Reshaping a nanobody against phosphoribosylglycinamide formyltransferase

The surface our nanobody covers on phosphoribosylglycinamide formyltransferase is mostly loops and helices, with charged and polar side chains set among greasy ones. Every structure and every verdict on binding here comes from a computed prediction of the interface, and nothing is measured.

Here is the target: MLNYLGILASGSGSNMEAIANAISNKEINAQIRVVIYNNPDAKVKERAERLGIPAVLINHRDYKSREDLDRAIIQTLNEYQVNLVIMAGWMRVVTQVLIDAFSDRILNIHPSLLPSFRGTHAIDQALNYGVKIAGCTVHIVSLEVDSGKILEQAAVPVLTSDTVESLQQRIQVQEHIIYPKAIANFLAPVSNT

And here is the starting binder: EVQLVESGGGLVQPGGSLRLSCAASGFTLKDIYTIHWVRRAPGKGEELVARIGADSGVTYYADSVKGRFTISADISKNTAYLQMNSLRVEDTAVYYCARTDGVDYYGGDLGFIDHWGQGTLVTVSS

A model of the two together, with the target as the first chain:
């Protein structure tokens, strides 16, 4: 079976580039078939063009419901023959419609050490709580937000002078390491439990 | 239909207080939405004043309003509020309620807003 990735991204696309580089370096046996982005001005569009990845705008503002958005996403993913969905800075809440279409084949990365700091503004939550160790988690997506099977995690120190931005940047360094690793392990032959 | 309806604007003297309300309909705040208060002063662009993650309770305030303004959400009334204390002339603006539908772990980027209210005018003058 060919491994055809579809990427969902709302912002810069730095995780998409990390994954593309890992594919180019033969660390992941896959092809990125399409990146779907939801904001017309998102930097991921220019990054995808530079990397030679088809980029499709599906503007969430054009849809009456989360389900209608997800149906349009599914149609595009199917047109590109995607069989693994990678949420990489996707800021939209996915519905059961999308989850059912790609059952156990949607991955997400969350900027906390799950199960801690689920939900919105996870980096702010960590700073406000005063943890000394934050991090990121790659997991399989389920309907319950930030609750699917954990595939990879990385710890990140919290510094006394950190802002949300500085902590996010330190977390992103680890995201770029663990997300390609998680995908590679997920796609490995059956001997990888 | 998603709607955000602001109220509570008006004329107030410097040092006074106002409470803005943002009544939401067509969606439920508890369903992972971030509510923003954004203002536009005459001749100026949009400035994020405050935001709250309705699920997490996490807030952010612009430096210009820290310590004076408080954002809150009442899930049972599906309404967000901006309590504005110690008002100054430079707080004069049209104040908009806006939302982001989704998991916003970075925050603050107005480009992710998917709905805006019509705005309510706040005038601070003697």
């Amino acid at each position: 079976m060919l491994n055809y990735l579809g990427i969902l991204a709302s912002g810069s696309g730095s995780n998409m580039e990390a994954i593309a580089n890992a594919i180019s370096n033969k660390e992941i046996n896959a092809q990125i078939r399409v990146v779907i982005y939801n904001n017309p001005d998102a930097k991921v569009k220019e990054r995808a063009e530079r990397l030679g990845i088809p980029a499709v705008l599906i503007n969430h503002r054009d849809y009456k419901s989360r389900e209608d958005l997800d149906r349009a996403i599914i149609q595009t993913l199917n047109e590109y023959q995607v069989n693994l969905v990678i949420m990489a800075g996707w800021m939209r809440v996915v519905t059961q419609v999308l989850i059912d279409a790609f059952s156990d084949r949607i991955l997400n990365i969350h900027p906390s050490l799950l199960p801690s700091f689920r939900g919105t503004h996870a980096i702010d939550q960590a700073l406000n709580y005063g943890v000394k160790i934050a991090g990121c988690t790659v997991h399989i997506v389920s309907l319950e937000v930030d609750s699917g099977k954990i595939l990879e995690q990385a710890a990140v120190p919290v510094l006394t002078s950190d802002t949300v931005e500085s902590l996010q940047q330190r977390i992103q360094v680890q995201e770029h390491i663990i997300y390609p690793k998680a995908i590679a392990n997920f796609l490995a032959p059956v001997s990888n439990t | 239909e998603v709607q955000l309806v602001e109220s509570g604007g008006g004329l107030v003297q410097p040092g006074g207080s106002l409470r803005l309300s943002c009544a939401a309909s067509g969606f439920t705040l508890k369903d992972i939405y971030t509510i923003h208060w954004v203002r536009r002063a005459p001749g100026k662009g949009e400035e994020l004043v405050a935001r709250i993650g309705a699920d997490s309770g996490v807030t952010y305030y612009a430096d210009s309003v820290k310590g004076r303004f408080t954002i809150s959400a009442d899930i049972s009334k599906n309404t967000a509020y901006l309590q504005m204390n110690s008002l100054r002339v430079e707080d004069t603006a049209v104040y908009y309620c806006a939302r982001t539908d989704g998991v916003d772990y970075y925050g603050g980027d107005l480009g992710f807003i998917d709905h805006w209210g019509q705005g309510t005018l706040v005038t601070v003058s003697s």

Numbering runs sequentially along each chain, not by an antibody scheme. Each round makes swaps in the baseline, our best binder so far. Residues are the binder's unless I assign them to the target.

Round 1 swaps I to P at position 32, Y to G at 105 and F to R at 112. In CDR1, I32 touches target V93 and V145; in CDR3, Y105 touches target P111, and F112 target S10, N39 and M91. Once these swaps are in, predicted affinity is far lower. No reliable pose emerges, perhaps because so much hydrophobic packing disappears together.

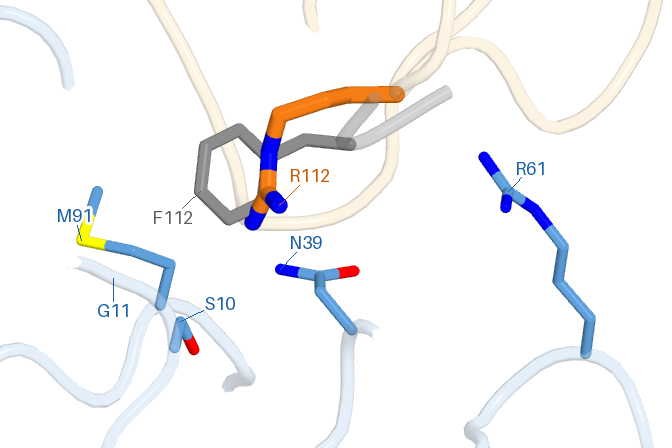
F to R at 112 near target S10, N39 and M91, with the old side chain gray, the new orange and target residues blue. Here and below, any dashes link polar atoms that lie close in one sampled model; the text goes by what most predictions agree on, which may be fewer bonds.

Round 2 swaps D to G at position 31, whose backbone hydrogen-bonds to target R66, and Y to E at 105, against target P111. Here the pair lowers predicted binding. G31 loses contact, while E105 keeps its neighbor and bonds to the backbone of target A122. That gain apparently cannot repay the lost bond and ring.

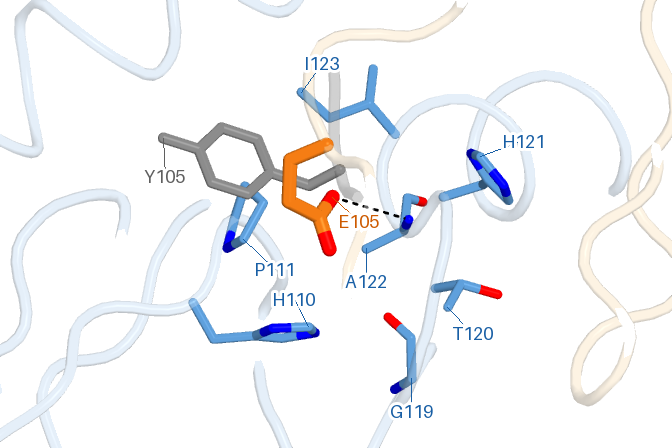
Y to E at 105, beside target P111 and A122.

Round 3 swaps Y to W at position 33, G to Y at 53 and F to H at 112. Y33 hydrogen-bonds to target R66, G53 in CDR2 grazes target T120 and H121, and F112 lies against target M91. Consider this trio, which worsens modelled binding. The pose shifts: W33 packs without the hydrogen bond, Y53 meets target H121, and H112 bonds to target R61. G111 and I113 lose their backbone bonds to that arginine, which may add to the cost.

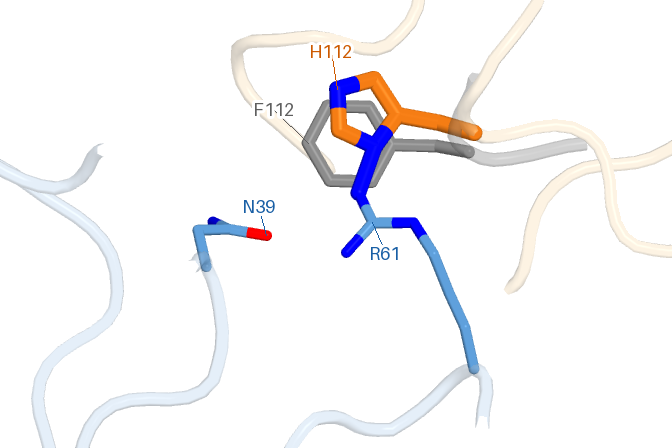
F to H at 112 near target N39 and R61, with the old binder laid onto the new pose.

Round 4 swaps V to T at position 103, Y to L at 106 and G to W at 111. V103 and G111 make backbone bonds to target M91 and R61 respectively, and Y106 touches target Q168. The prediction is that these leave the binder holding more tightly, so all three join the baseline. T103 rests on target M91 and T120, L106 has no lasting contact, and W111 spreads across target N39, P40, N59 and R61. A broad ring replacing glycine plausibly helps, though no swap is tested alone.

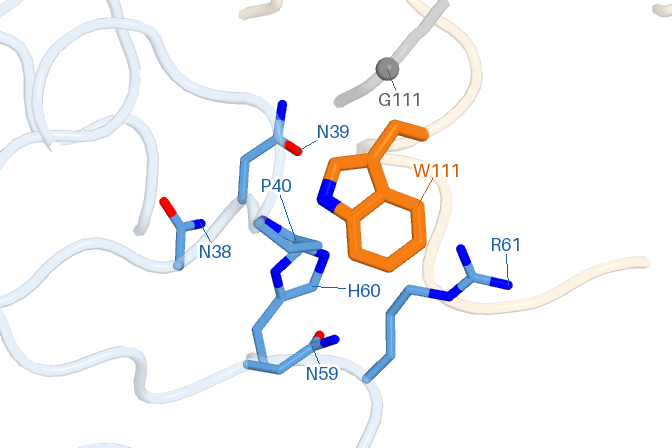
G to W at 111, among target N39, P40, N59 and R61.

Round 5 swaps Y to V at position 105, now against target M91; W to E at 111, on the patch around target P40; and D to W at 114, salt-bridged to target R92. These three together: a far worse predicted binder. There is no dependable pose, possibly because both rings and a charge pair are gone.

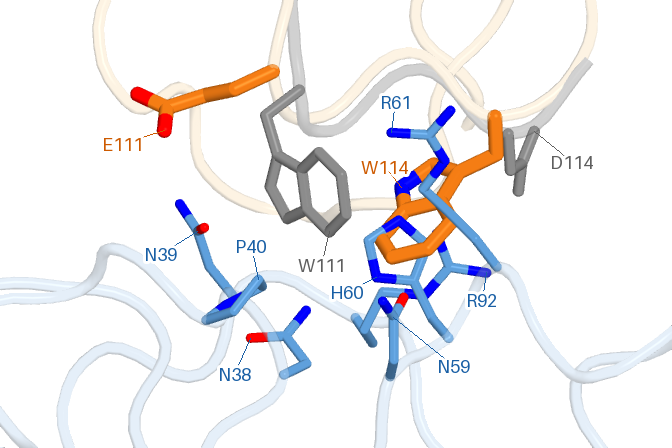
W to E at 111 and D to W at 114, laid onto the earlier pose near target P40, R61 and R92.

Round 6 swaps Y to R at positions 33 and 105, which touch target R66 and M91 respectively. Applied to this binder, the pair is predicted to be detrimental. R105 gains a salt bridge to target E175, but R33 puts positive charge beside target R66, and repulsion may outweigh the gain.

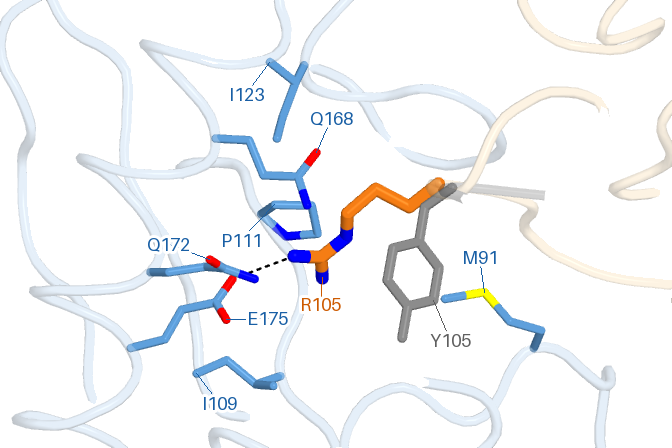
Y to R at 105, with target M91, P111, Q168 and E175.

Round 7 swaps S to G at position 56, Y to V at 105 and I to L at 113. S56 hydrogen-bonds to target T120, Y105 leans on target M91, and I113 brushes target R61. With these in the sequence, expected affinity is far lower. The model cannot place the binder confidently; losing the serine hydroxyl and tyrosine ring may contribute.

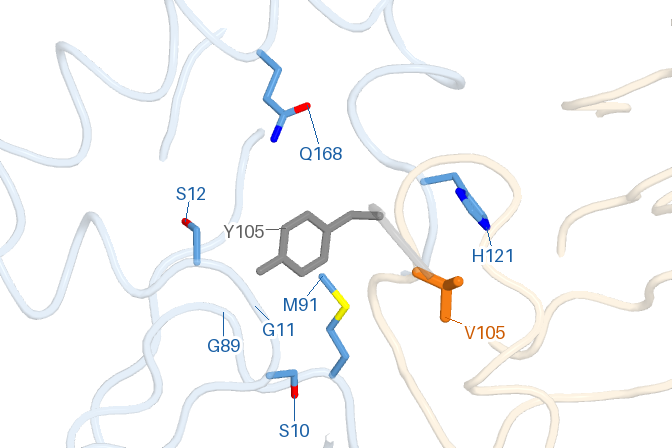
Y to V at 105, near target M91, H121 and Q168.

Round 8 swaps D to T at position 55, hydrogen-bonded to target T120, and F to L at 112, now touching target S10, N39 and H60. Here the swaps sharply lower computed binding. Without a trustworthy pose, I can only suspect that the carboxylate, the flat ring or both are missed.

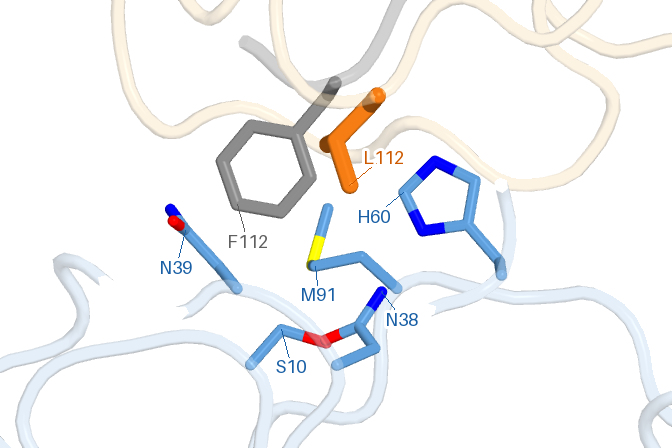
F to L at 112, near target S10, N39 and H60.

Round 9 swaps D to N at position 55, D to T at 101 and I to P at 113. D55 holds target T120, D101 bridges target R66 and R92, and I113 skims target R61. Consider this set, which greatly worsens predicted binding. No clear pose results; removing the acid between those arginines is one plausible cause.

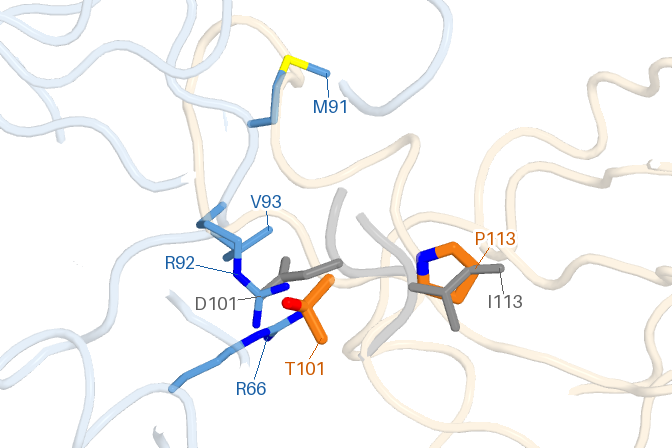
D to T at 101 and I to P at 113, laid onto the earlier pose near target R66 and R92.

Round 10 swaps T to S at position 34, V to L at 58 and F to G at 112. T34 grazes target H121, V58 touches target H121 and D124, and F112 covers target S10 and N39. These probably leave the binder holding far less tightly, by the model's account. Its placement is uncertain, though stripping away the ring could leave a gap.

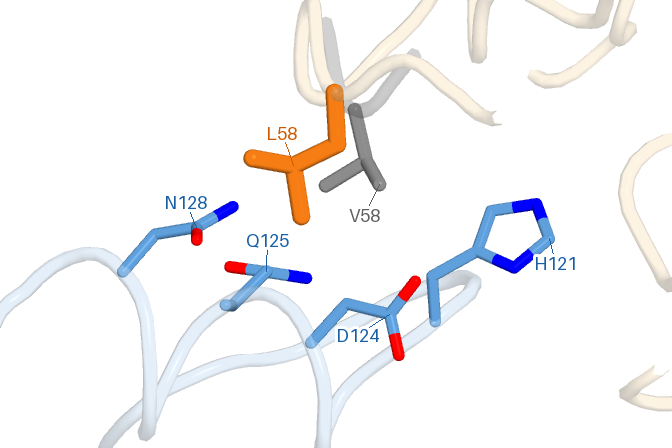
V to L at 58, beside target H121, D124 and Q125.

Round 11 swaps V to A at position 58, against target H121 and D124, and D to Q at 104, which by now only brushes target M91. This pair: a better predicted binder, and our new baseline. A58 sits on target D124 and Q125. Q104 touches target P111 and hydrogen-bonds to target H121 and the backbone of target G119 and A122, while R51 gains a salt bridge to target D124. The longer, neutral amide may reach that loop better, and alanine may let CDR2 settle closer.

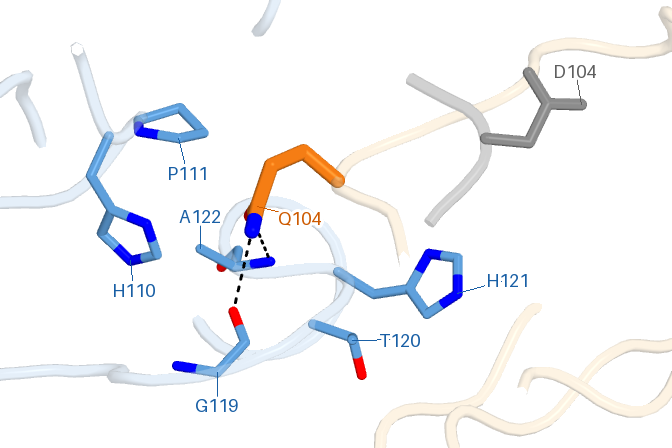
D to Q at 104 near target P111, G119 and A122, with the old binder laid onto the new pose.

Round 12 swaps Q to D at position 104, bonded around target H121, and W to G at 111, spread around target P40. Applied to this baseline, these reversals are predicted to hurt binding. D104 scarcely reaches the target, and G111 keeps only a backbone bond to target R61. At least one of the larger side chains seems to matter.

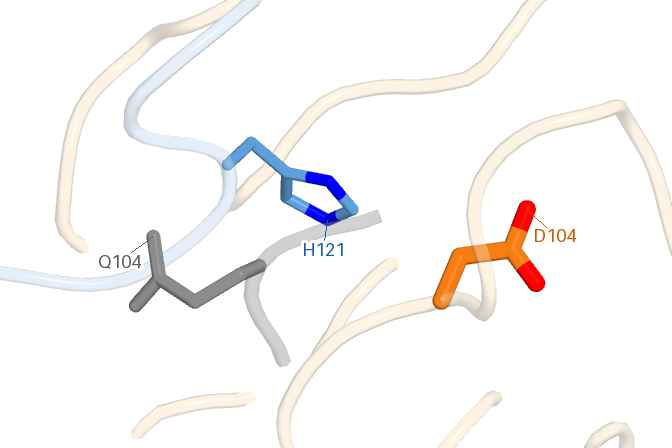
Q to D at 104 near target H121, with the old binder laid onto the new pose.

Round 13 swaps S to N at position 56, bonded to target T120, and Q to Y at 104, bonded along the same loop. Once both are in, predicted affinity is far lower. N56 keeps serine's contacts, but Y104 turns to target M91 and loses the bonds to target G119 and A122. A rigid ring probably cannot stand in for the amide.

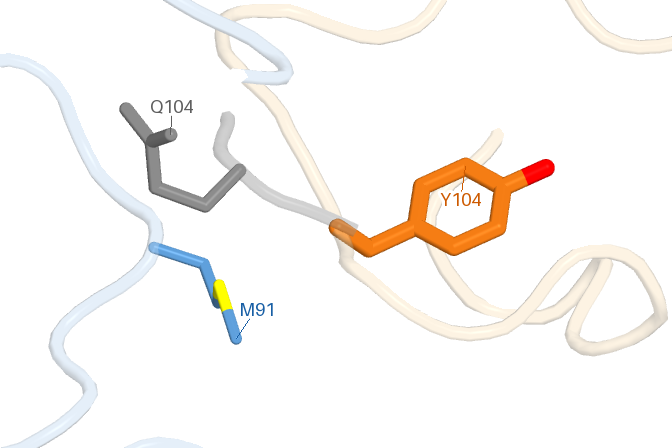
Q to Y at 104 near target M91, with the old binder laid onto the new pose.

Round 14 swaps D to H at position 101, the partner of target R66 and R92, and G to L at 102, lightly touching target R66, M91, V93 and T120. Here the pair lowers modelled binding drastically. No convincing pose appears; lost charge and crowding are both reasonable guesses.

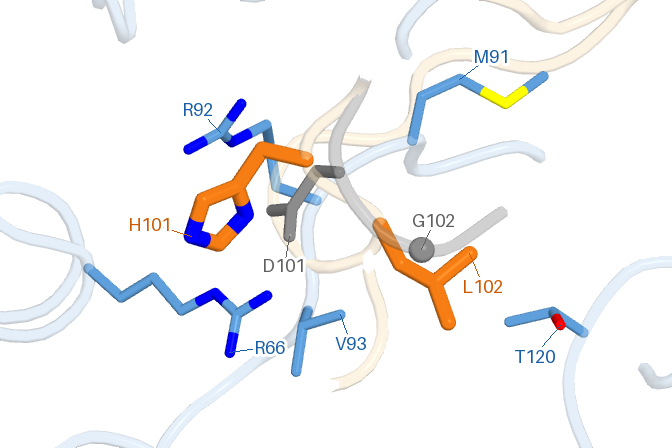
D to H at 101 and G to L at 102, laid onto the earlier pose near target R66, R92 and V93.

Round 15 swaps Y to V at position 105, now on target V164, E165 and Q168, and D to Q at 114, salt-bridged to target R92. Consider this combination, which makes expected binding much worse. V105 makes just a backbone bond to target H121, while Q114 touches target H60 and hydrogen-bonds to target R92. Losing the helix contact and the charge pair could each contribute.

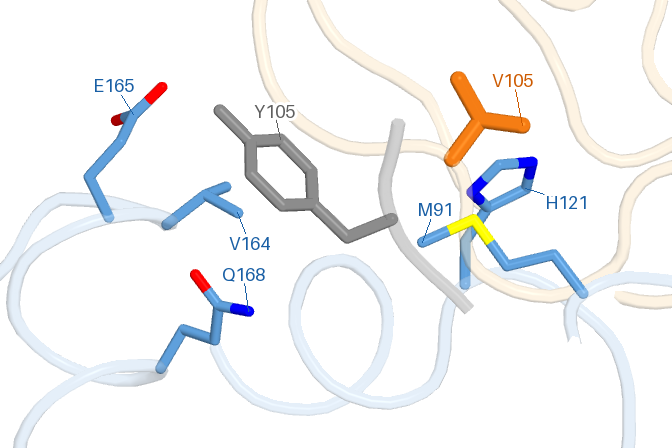
Y to V at 105, with target H121, V164, E165 and Q168.

Round 16 swaps S to N at position 56, T to D at 103 and Q to Y at 104. All three old residues hydrogen-bond to the loop carrying target T120 and H121. The changes are expected to leave the binder gripping far less tightly. N56 and D103 still bond to that loop, but Y104 merely rests on target H121, and D101 lets go of target V93. Again, the missing glutamine is a suspect.

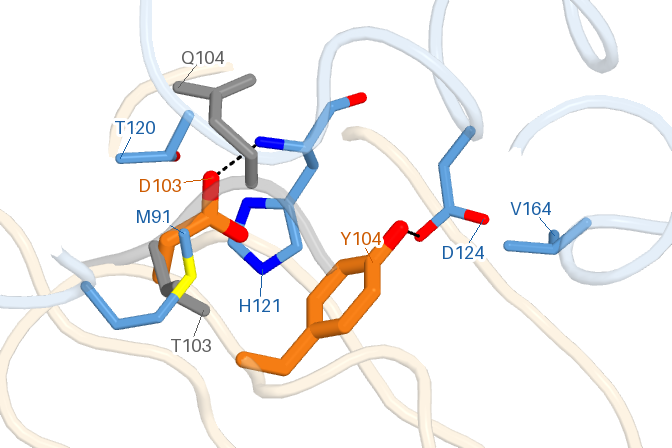
Q to Y at 104 and T to D at 103 near target M91, T120 and H121, with the old binder laid onto the new pose.

Round 17 swaps K to S at position 30, A to T at 54 and T to S at 100, none in steady contact with the target. These three: a better predicted binder, and all are kept. The new residues make no steady contact either. Elsewhere, D31 trades its backbone bond to target R66 for a salt bridge, and D114 bonds to target H60. The effect looks indirect, and the contacts do not reveal its source.

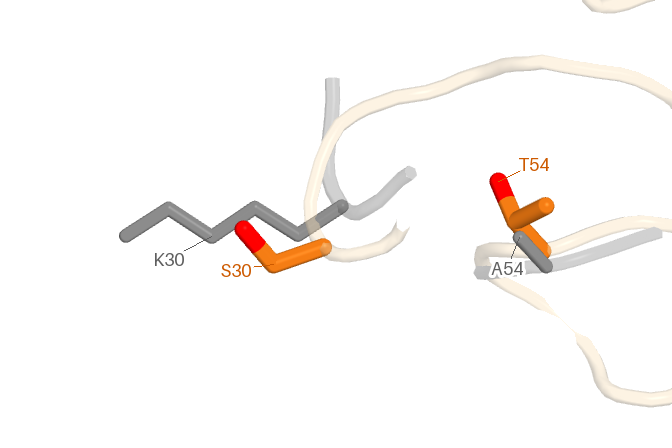
K to S at 30 and A to T at 54, with no target residue close enough to draw.

The best design carries the swaps of rounds 4, 11 and 17, and is predicted to bind far better than the start, with a confidently modelled interface: EVQLVESGGGLVQPGGSLRLSCAASGFTLSDIYTIHWVRRAPGKGEELVARIGTDSGATYYADSVKGRFTISADISKNTAYLQMNSLRVEDTAVYYCARSDGTQYLGGDLWFIDHWGQGTLVTVSS

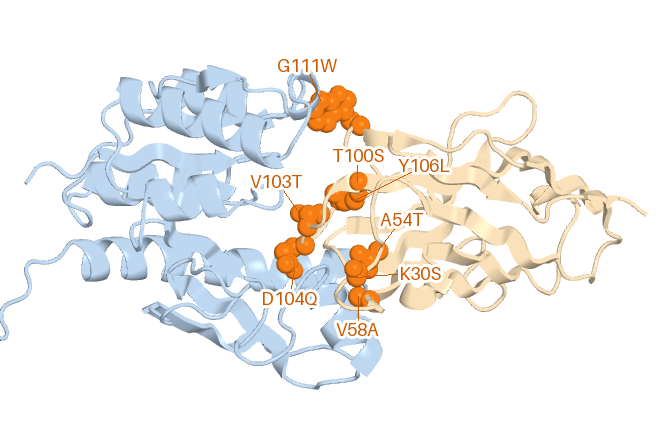
The whole final complex, with the target pale blue, the binder pale orange and changed side chains as orange spheres.

So what does this target want? The predictions favor acids at binder positions 31, 101 and 114, facing target R66 and R92. Along the loop around target T120, they favor the hydrogen bonding of D55, S56, T103 and Q104, with a small residue nearby at 58. They also favor aromatic rings: W111 over target P40 and R61, F112 on target S10 and M91, and Y105 against the helix carrying target Q168.

Because the swaps come in groups, each preference is an inference. With that caution, the predictions argue against positive charge beside target R66, neutralizing the acids, adding bulk at 102, putting aspartate or tyrosine at 104, and giving up those rings.